This site on a ParB N-terminal domain-containing protein from Enterobacterales poses a mixed chemical problem. Nonpolar side chains on its strands lie beside loops rich in charged and polar groups, so an antibody Fv must cover the first without leaving the second buried and unpaired.

Target sequence: MIKYCFNDKSVSFKLADLTYTKKLPTNFQISKKYTQIKSTILAIGLVEPILVFIDRTDNSVKILDGHLRVEALKDLGEDKVNCLISTTYDTYTPNKKLTG

Starting Fv: VH: EVQLQESGPSLVKPSQTLSLTCSVTGDSITYHDWSWIRKFPGNKLEYMGYIDYKGETYYHPSLKSRISITRDTSKNQYYLQLNSVTTEDTATYYCAREGLEYWGQGTSVTVSS VL: DIVLTQSPATLSVTPGDSVSLSCRASQSVILVLHWYQQKSHESPRLLIKYAEDLASGIPSRFSGSGSGTDFTLSINSVETEDFGMYFCQQVINYPSTFGGGTKLEIK

Co-folded model of the target and the binder:
């Protein structure tokens, strides 16, 4: 049986509760990539969930992948987003380092 | 289907070491994190600690000086050792898999002279 | 440690009543809060994950709501098998902690 690195089911988090793990470029909103992301979401919705992990060192839910999609959803007036929570990278597993 | 079963003594004397075994079937212990939780008289639950999929451990700060969680991947078992027990360690002890969807049946341990 | 305060401590109801159980956290747990049921002589049973997500095999009369510090477990039309203890658990912080429980008993 194949073991998954994420929970089986996505969880809907408030966009305001997600913490970024990287800086977005200045003026990313006018980029061709960002415009395409917004257009795709408007046309067919969010196809892939945002990838997140629970960081117990500072009690946050951090984005692993999907920063521009999160920004696009905020621009579109959405409140929540479906996320997959990582089970193999520091959600429940890191020893004292994450919490201590 | 994942199943967990605790085993060990039901009675331990004060100042001795409590040793419990969790036997796991239906899953390899190298794929998940594995926890020990206890329930005191009066229905208070305490998360004692876990051993992760790589074999590294985390312990509740209040227990850190007395607790050890280990595993034997060849037997698909993991273990709780709690040193220098007192009557306040009297509880039902559970082993459980990460996410706490799978629990053992629990084993009642009394610490008494 | 994040303290979870459950209220009421005991709730006496007649089968068919609808009830709500409260769990309040001493600081935000975002959505990372789970609910468990424990009947006499049984292990805890996961009911709700991440505040609102019904666990596998749990009847739809159970539901969860809330975020941040205030959370609610609701049981629509309590059945006789629902009597027992209910616990909340936070998993945002380390160490993970449980609430003190609510006993749901027959009136």
């Amino acid at each position: 049986m194949i073991k998954y690195c994420f929970n089986d089911k996505s969880v809907s988090f408030k966009l305001a509760d997600l913490t970024y793990t990287k800086k977005l470029p200045t003026n990313f909103q006018i980029s061709k990539k960002y415009t395409q992301i917004k257009s795709t979401i408007l046309a067919i919705g969010l196809v892939e969930p945002i990838l997140v992990f629970i960081d117990r060192t500072d009690n946050s839910v951090k984005i692993l992948d999907g920063h521009l999609r999160v920004e696009a959803l905020k621009d579109l007036g959405e409140d929540k987003v479906n996320c997959l929570i990582s089970t193999t990278y520091d959600t429940y597993t890191p020893n004292k380092k994450l919490t201590g | 289907e994942v199943q967990l079963q605790e085993s060990g003594p039901s009675l331990v004397k004060p100042s001795q070491t409590l040793s419990l075994t969790c036997s796991v079937t239906g899953d390899s212990i190298t794929y998940h994190d594995w926890s020990w939780i206890r329930k005191f008289p009066g229905n208070k639950l305490e998360y004692m600690g876990y051993i992760d999929y790589k074999g590294e451990t985390y312990y509740h700060p209040s227990l850190k000086s007395r607790i050890s969680i280990t595993r034997d991947t060849s037997k698909n078992q993991y273990y709780l050792q709690l040193n220098s027990v007192t009557t306040e360690d009297t509880a039902t002890y559970y082993c459980a898999r990460e996410g706490l969807e799978y629990w053992g049946q629990g084993t009642s341990v009394t610490v008494s002279s | 440690d994040i303290v979870l305060t459950q209220s009421p401590a005991t709730l006496s109801v007649t089968p068919g009543d609808s009830v709500s159980l409260s769990c309040r956290a001493s600081q935000s747990v975002i959505l990372v809060l789970h609910w468990y049921q424990q009947k006499s002589h049984e292990s805890p049973r996961l009911l709700i994950k991440y505040a609102e997500d019904l666990a596998s095999g749990i009847p739809s009369r159970f539901s969860g709501s809330g975020s941040g510090t205030d959370f609610t477990l609701s049981i629509n039309s309590v059945e006789t098998e629902d009597f027992g203890m209910y616990f909340c658990q936070q998993v945002i912080n380390y160490p993970s902690t449980f609430g003190g429980g609510t006993k749901l008993e027959i009136k």

All structures here are computer models, and the effects on binding are predicted from them, not measured. Numbering is sequential along each chain; binder residues are marked VH or VL, and all others belong to the target. Each variant is compared with the template, the best design so far.

Initially, VL Ile30 lies against target Phe13, Asp17, Ser60 and Val61, and VL Val32 against Ile54. VL Tyr50 covers Val11 and Ile85, while the third VL binding loop meets Arg56 and Asn59.

## Variant 1: VL 27 and 94

VL glutamine 27 to threonine accompanies VL tyrosine 94 to serine. The glutamine grazes target Asn59, and the tyrosine rests on Arg56. The pair is predicted to be severely damaging, and no reliable complex emerges. Lost bulk beside Arg56 may contribute, although neither change is tested alone.

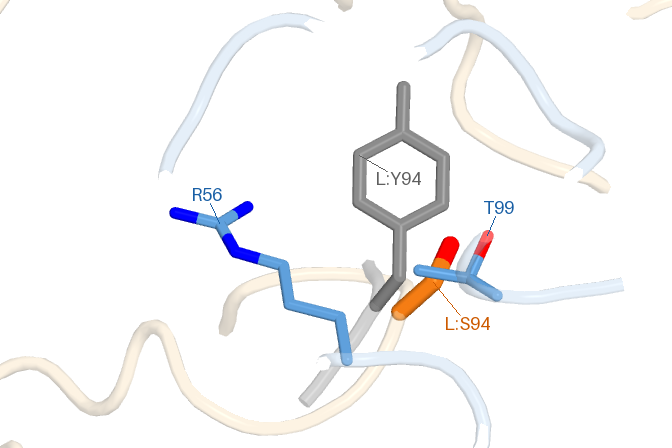
VL tyrosine 94 (gray) to serine (orange), overlaid on the template pose, with target Arg56 and Thr99 in blue. Only one of the repeated predictions is pictured each time, with dashes for its possible hydrogen bonds; some don't hold up in repeat predictions, and the text doesn't count them.

## Variant 2: VL 34 and 94

VL histidine 34 to aspartate alters a residue without steady target contact, while VL tyrosine 94 to phenylalanine alters the ring against Arg56. The calculation strongly disfavors the result. With no dependable pose, the effect of the added charge cannot be separated from that of the missing hydroxyl.

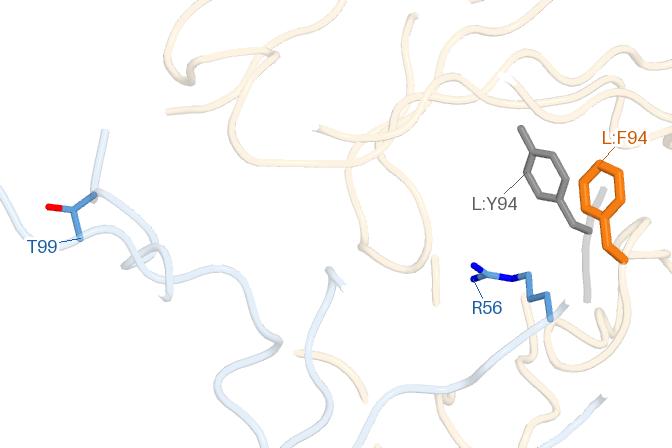
VL tyrosine 94 to phenylalanine, with target Arg56 and Thr99.

## Variant 3: VH 33

VH aspartate 33 to glutamate lengthens an acid in the first VH loop that has no consistent target partner. The change is predicted to be tolerated, without gain, and is not kept. The pose moves, but glutamate also finds no lasting contact.

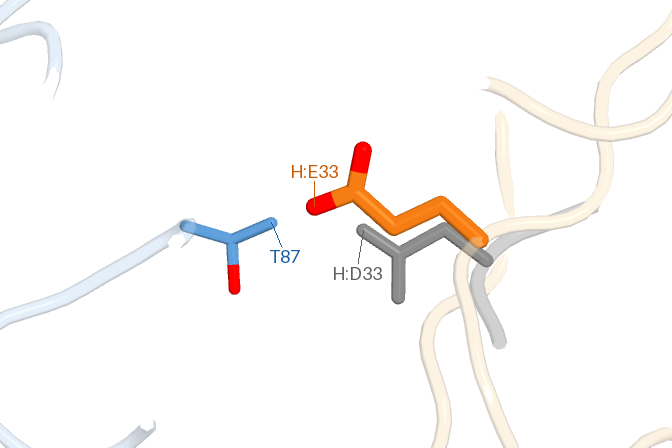
VH aspartate 33 to glutamate near target Thr87, with the template overlaid on the new pose.

## Variant 4: VH 52 and 56, VL 50

VH aspartate 52 to histidine and VH glutamate 56 to aspartate join VL tyrosine 50 to lysine. Only the tyrosine steadily engages the target, hydrogen-bonding to Asn7 and covering Val11 and Ile85. Affinity is expected to fall sharply. No credible pose results; a charged lysine plausibly suits that nonpolar patch poorly.

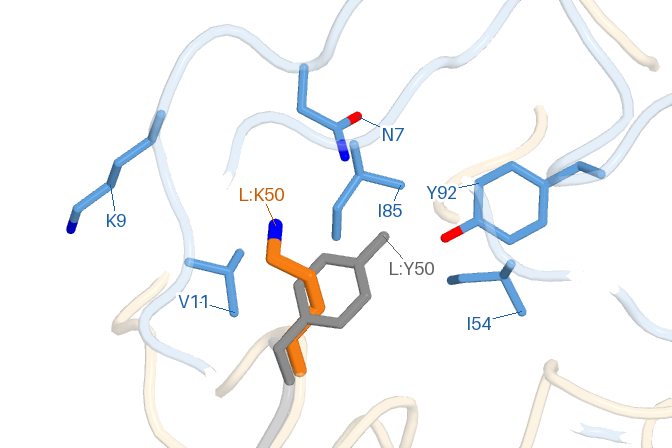
VL tyrosine 50 to lysine on the template pose, with target Asn7, Val11, Ile54 and Ile85.

## Variant 5: VH 56, VL 93

VH glutamate 56 to aspartate, at a position lacking steady contact, is paired with VL asparagine 93 to arginine. The asparagine touches and hydrogen-bonds to target Asn59. This variant is far inferior by the score and cannot be placed reliably. Arginine may be too large here, though the VH change could also matter.

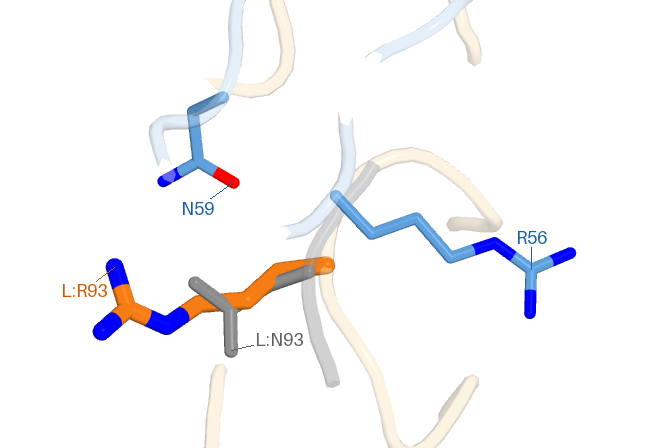
VL asparagine 93 to arginine, with target Arg56 and Asn59.

## Variant 6: VL 31

VL leucine 31 to valine shortens a side chain in the first VL loop that leans on target Phe13. The calculation favors it, and it becomes the template. Valine keeps the Phe13 contact in an adjusted pose, suggesting that a compact nonpolar group lets the loop settle better on the strand.

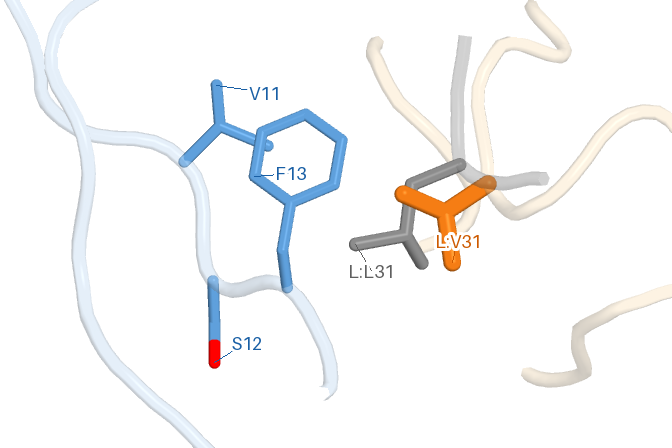
VL leucine 31 to valine, with target Val11, Ser12 and Phe13.

## Variant 7: VH 33 and 50

VH aspartate 33 to glutamate returns, now with VH tyrosine 50 to phenylalanine. The aspartate has no stable partner, and the tyrosine only brushes target Arg56. The pair is predicted to be advantageous, and both changes carry forward.

Glutamate reaches target Tyr89, while phenylalanine still skims Arg56. The shifted pose gives up the contacts of VH Tyr31 with Lys3 and VH Tyr53 with Thr88, plus the hydrogen bond from VL Asn93 to Asn59. The longer acid may help in this setting, but alone it is neutral on the earlier template.

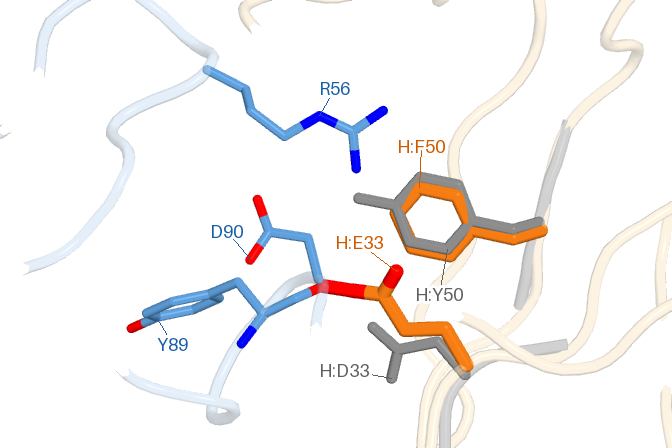
VH aspartate 33 to glutamate and tyrosine 50 to phenylalanine near target Arg56, Tyr89 and Asp90, with the old binder on the new pose.

## Variant 8: VH 33, VL 92 and 94

The changes are VH glutamate 33 to tryptophan, VL isoleucine 92 to serine and VL tyrosine 94 to aspartate. The old side chains meet target Tyr89, Asn59 and Arg56, respectively. Together the changes are expected to reduce affinity greatly.

Yet tryptophan lies against Arg56 and hydrogen-bonds to the Thr87 backbone, serine hydrogen-bonds to Asn59, and aspartate adds a salt bridge to Arg56. These polar contacts may not repay the cost of shedding water and losing nonpolar bulk in VL.

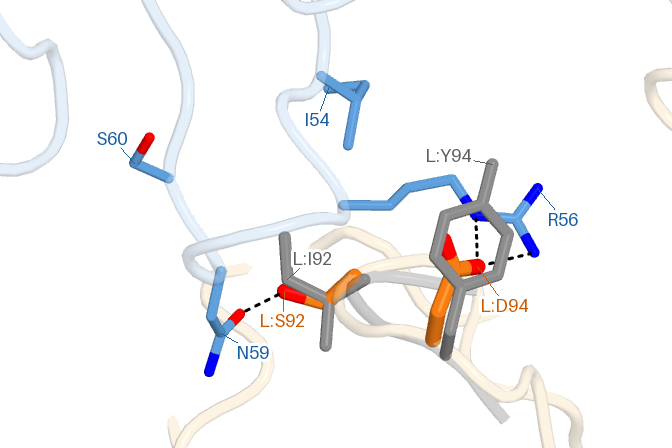
VL isoleucine 92 to serine and tyrosine 94 to aspartate, with target Arg56 and Asn59.

## Variant 9: VH 31, VL 27 and 92

VH tyrosine 31 to serine comes with VL glutamine 27 to glutamate and VL isoleucine 92 to methionine. The tyrosine contacts target Lys96; the isoleucine rests on Asn59, which the glutamine grazes. By the score, the variant is inferior. Methionine spreads over Ile54, Asn59 and Ser60, but serine holds no contact, a loss that may outweigh that gain.

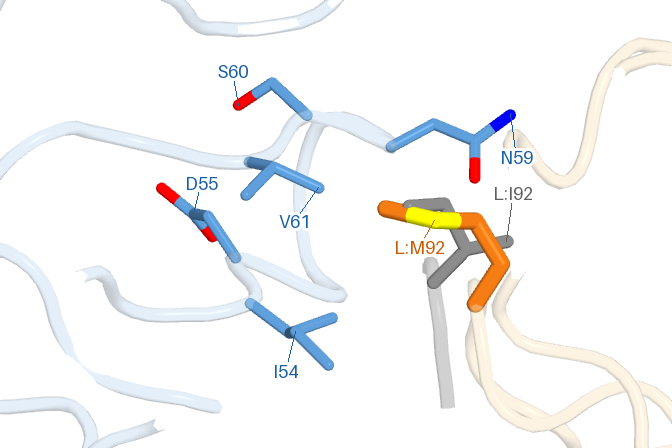
VL isoleucine 92 to methionine, with target Ile54, Asn59 and Ser60.

## Variant 10: VH 31 and 32, VL 92

This variant combines VH tyrosine 31 to phenylalanine, VH histidine 32 to phenylalanine and VL isoleucine 92 to valine. The tyrosine meets target Lys96, the histidine nothing consistently, and the isoleucine Asn59. The set is disfavored by the calculation. VH Phe31 moves to Pro94 and valine stays on Asn59; the contacts single out no cause.

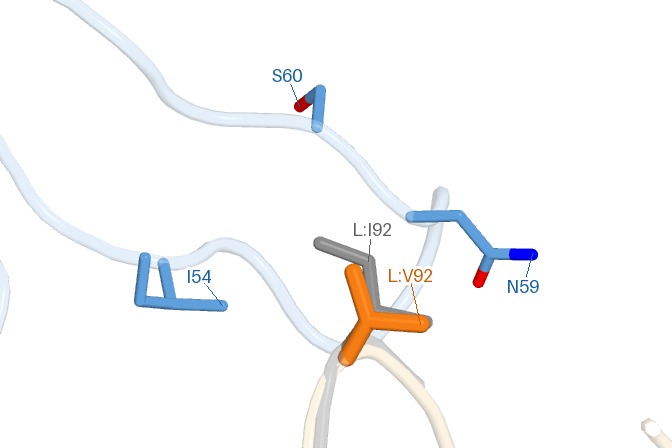
VL isoleucine 92 to valine, with target Ile54, Asn59 and Ser60.

## Variant 11: VH 98, VL 54

VH glutamate 98 to valine and VL leucine 54 to tyrosine replace residues that lightly touch target Thr87 and Lys9, respectively. The combination is predicted to be highly damaging. Valine makes no steady contact, tyrosine merely skims Lys9, and VH Tyr31 trades Lys96 for Lys3 as the pose moves. These differences do not explain so large a penalty.

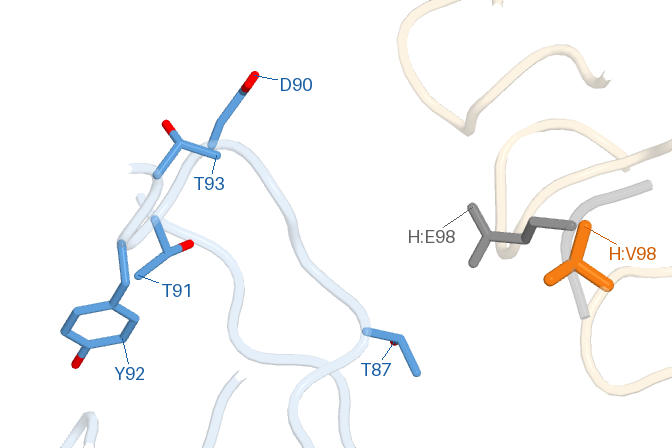
VH glutamate 98 to valine, with target Thr87, Asp90 and Tyr92.

## Variant 12: VH 97, VL 92

VH arginine 97 to leucine removes a third-loop charge with no regular target partner, and VL isoleucine 92 to glutamine replaces a residue against Asn59. Reduced affinity is expected. Glutamine retains that contact and adds a hydrogen bond to the Ser60 backbone. Burying its amide may be costly, or the arginine may support its own loop.

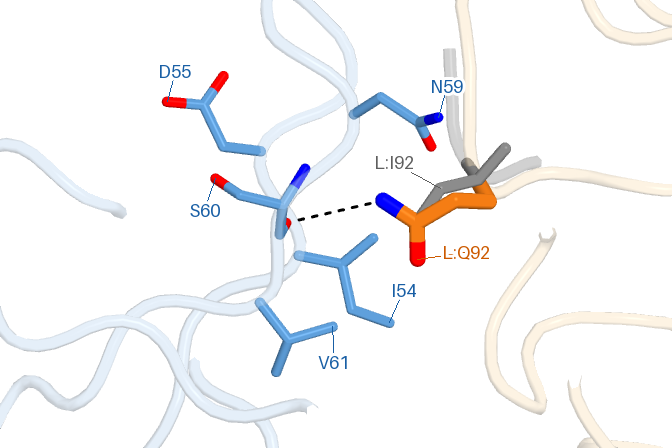
VL isoleucine 92 to glutamine, with target Asn59 and Ser60.

## Variant 13: VL 53, 54 and 91

VL receives aspartate 53 to valine, leucine 54 to arginine and valine 91 to serine. All three old contacts are faint: aspartate with target Ser10 and Val11, leucine with Lys9, and valine with Ile54 and Arg56. The variant is superior by the score and becomes the template.

VL Val53 now rests against Lys9, VL Arg54 hydrogen-bonds to that lysine through its own backbone, and VL Ser91 remains marginal. VH Tyr31 moves from Lys96 to Lys3. A closer fit around Lys9, whose long side chain offers nonpolar surface, is a plausible reason, though no change is isolated.

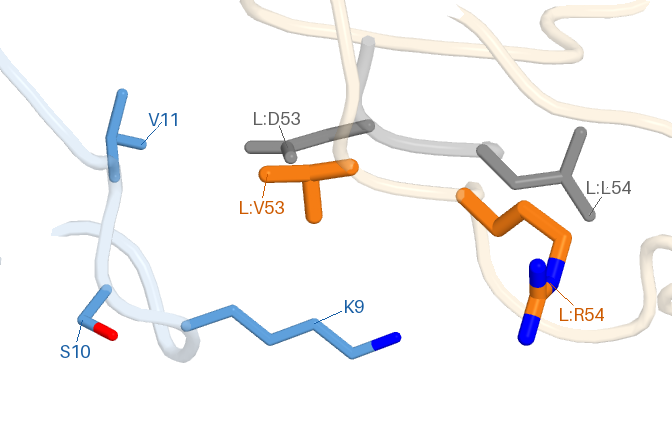
VL aspartate 53 to valine and leucine 54 to arginine, with target Lys9, Ser10 and Val11.

## Variant 14: VL 94

VL tyrosine 94 to leucine replaces a residue that both covers target Arg56 and hydrogen-bonds to it. The calculation shows no clear preference, so tyrosine stays. Leucine keeps the packing without that bond, suggesting that nonpolar bulk suffices in this template.

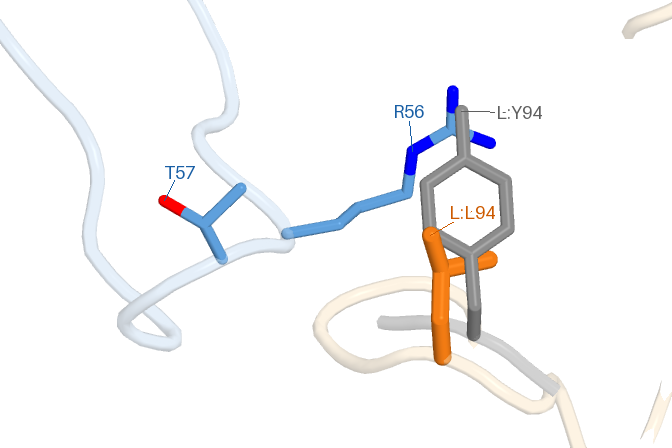
VL tyrosine 94 to leucine, with target Arg56 and Thr57.

## Variant 15: VH 99, VL 50 and 91

VH glycine 99 to leucine joins VL tyrosine 50 to proline and VL serine 91 to threonine. The glycine lacks steady contact, the tyrosine spans target Val11, Ile54 and Ile85, and the serine brushes Ile54 and Arg56. Severe damage is predicted, with no trustworthy pose. Proline probably uncovers the patch and may distort the second VL loop.

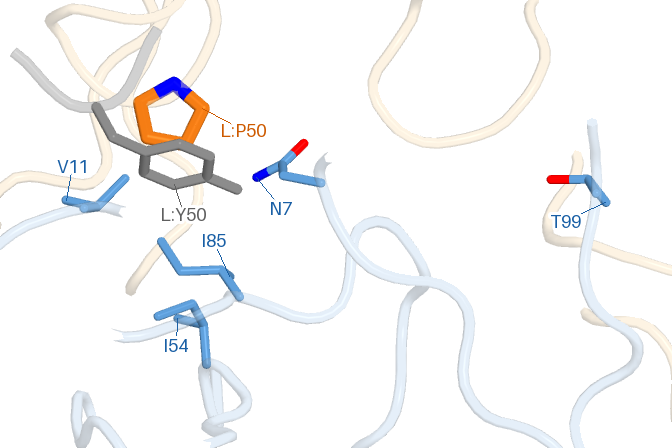
VL tyrosine 50 to proline, with target Val11, Ile54 and Ile85.

## Variant 16: VL 50 and 93

VL tyrosine 50 to tryptophan enlarges the ring on target Val11, Ile54 and Ile85, while VL asparagine 93 to histidine alters a neighbor of Asn59. The pair is heavily disfavored by the calculation. Both positions keep their partners, but the shifted pose, despite gains elsewhere, loses the hydrogen bonds from VL Arg54 to Lys9 and VL Tyr94 to Arg56. The larger side chains may displace the binder.

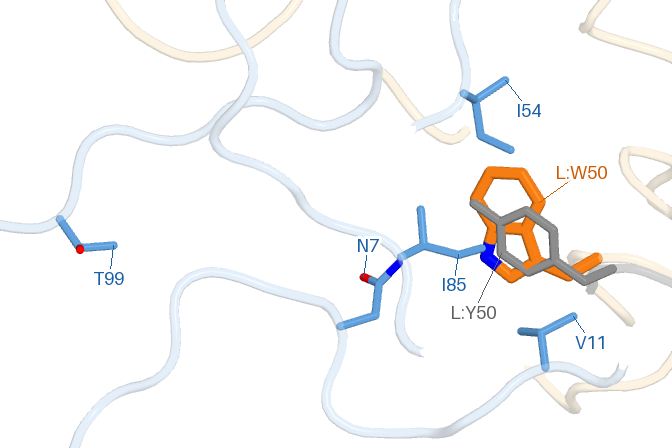
VL tyrosine 50 to tryptophan, with target Val11, Ile54 and Ile85.

## Variant 17: VH 32

VH histidine 32 to tryptophan enlarges a residue with no persistent target contact. Expected affinity is about the same, and the template stands. Tryptophan only grazes Thr87, while VL Val32 and VL Tyr50 slip off Ile54, so the extra bulk appears to add little.

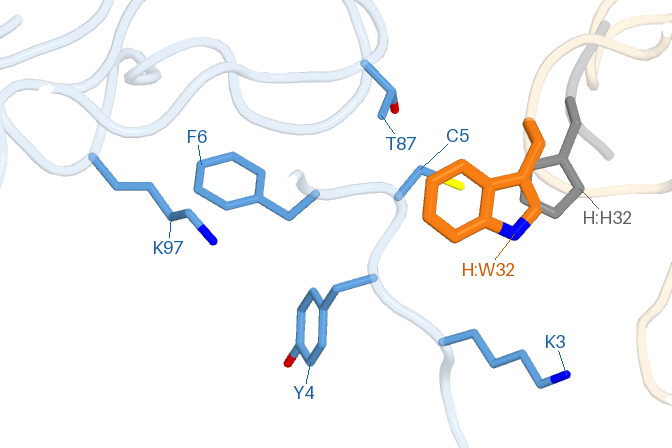
VH histidine 32 to tryptophan, with target Lys3, Phe6, Thr87 and Lys97.

## Variant 18: VH 99

VH glycine 99 to leucine is now made alone, at a position without steady contact. It is predicted to be tolerated but brings no advantage and is not adopted. Leucine finds no partner either. This points to the VL changes as the likelier source of damage in variant 15.

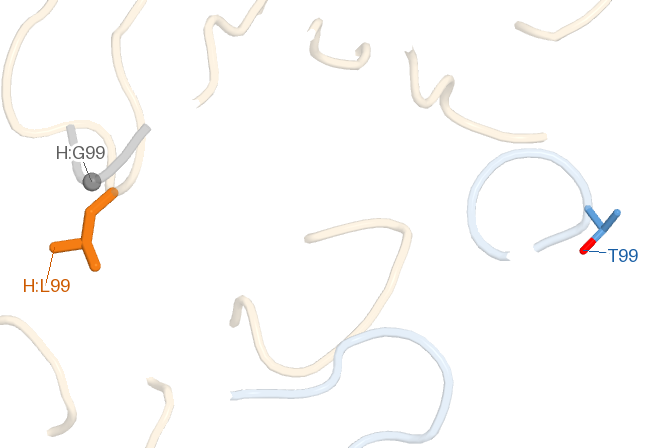
VH glycine 99 to leucine, with target Thr99.

## What the predictions favor

The best design is variant 13, far superior to the start by the score and modelled with a confident interface: VH: EVQLQESGPSLVKPSQTLSLTCSVTGDSITYHEWSWIRKFPGNKLEYMGFIDYKGETYYHPSLKSRISITRDTSKNQYYLQLNSVTTEDTATYYCAREGLEYWGQGTSVTVSS VL: DIVLTQSPATLSVTPGDSVSLSCRASQSVIVVLHWYQQKSHESPRLLIKYAEVRASGIPSRFSGSGSGTDFTLSINSVETEDFGMYFCQQSINYPSTFGGGTKLEIK

It carries VH Glu33 and Phe50, together with VL Val31, Val53, Arg54 and Ser91.

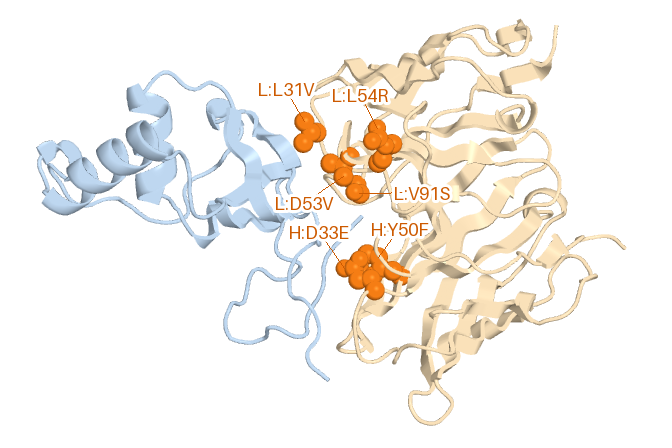
The final complex, with the target pale blue, the binder pale orange and side chains that differ from the start as orange spheres.

The predictions favor an interface carried mainly by VL, with closely sized nonpolar side chains over the target strands. VL Ile30 and a compact VL Val31 cover Phe13, VL Val32 meets Ile54, and VL Tyr50 spans Val11, Ile54 and Ile85.

At the target loops, they favor VL Val53 and the VL Arg54 backbone against Lys9, and tyrosine or leucine at VL 94 against Arg56. VL Ile92 and VL Asn93 meet nearby Asn59. VH supplies complementary charge: in the final model, VH Glu33 forms a salt bridge with Arg56, and VH Asp27 forms one with Lys3, which VH Tyr31 also touches.

The calculations argue against replacing VL Tyr50 or VL Ile92, enlarging VL Asn93, or placing a small polar residue at VL 94, although each warning rests on combined changes. They favor preserving this nonpolar fit over trading it for extra hydrogen bonds or salt bridges.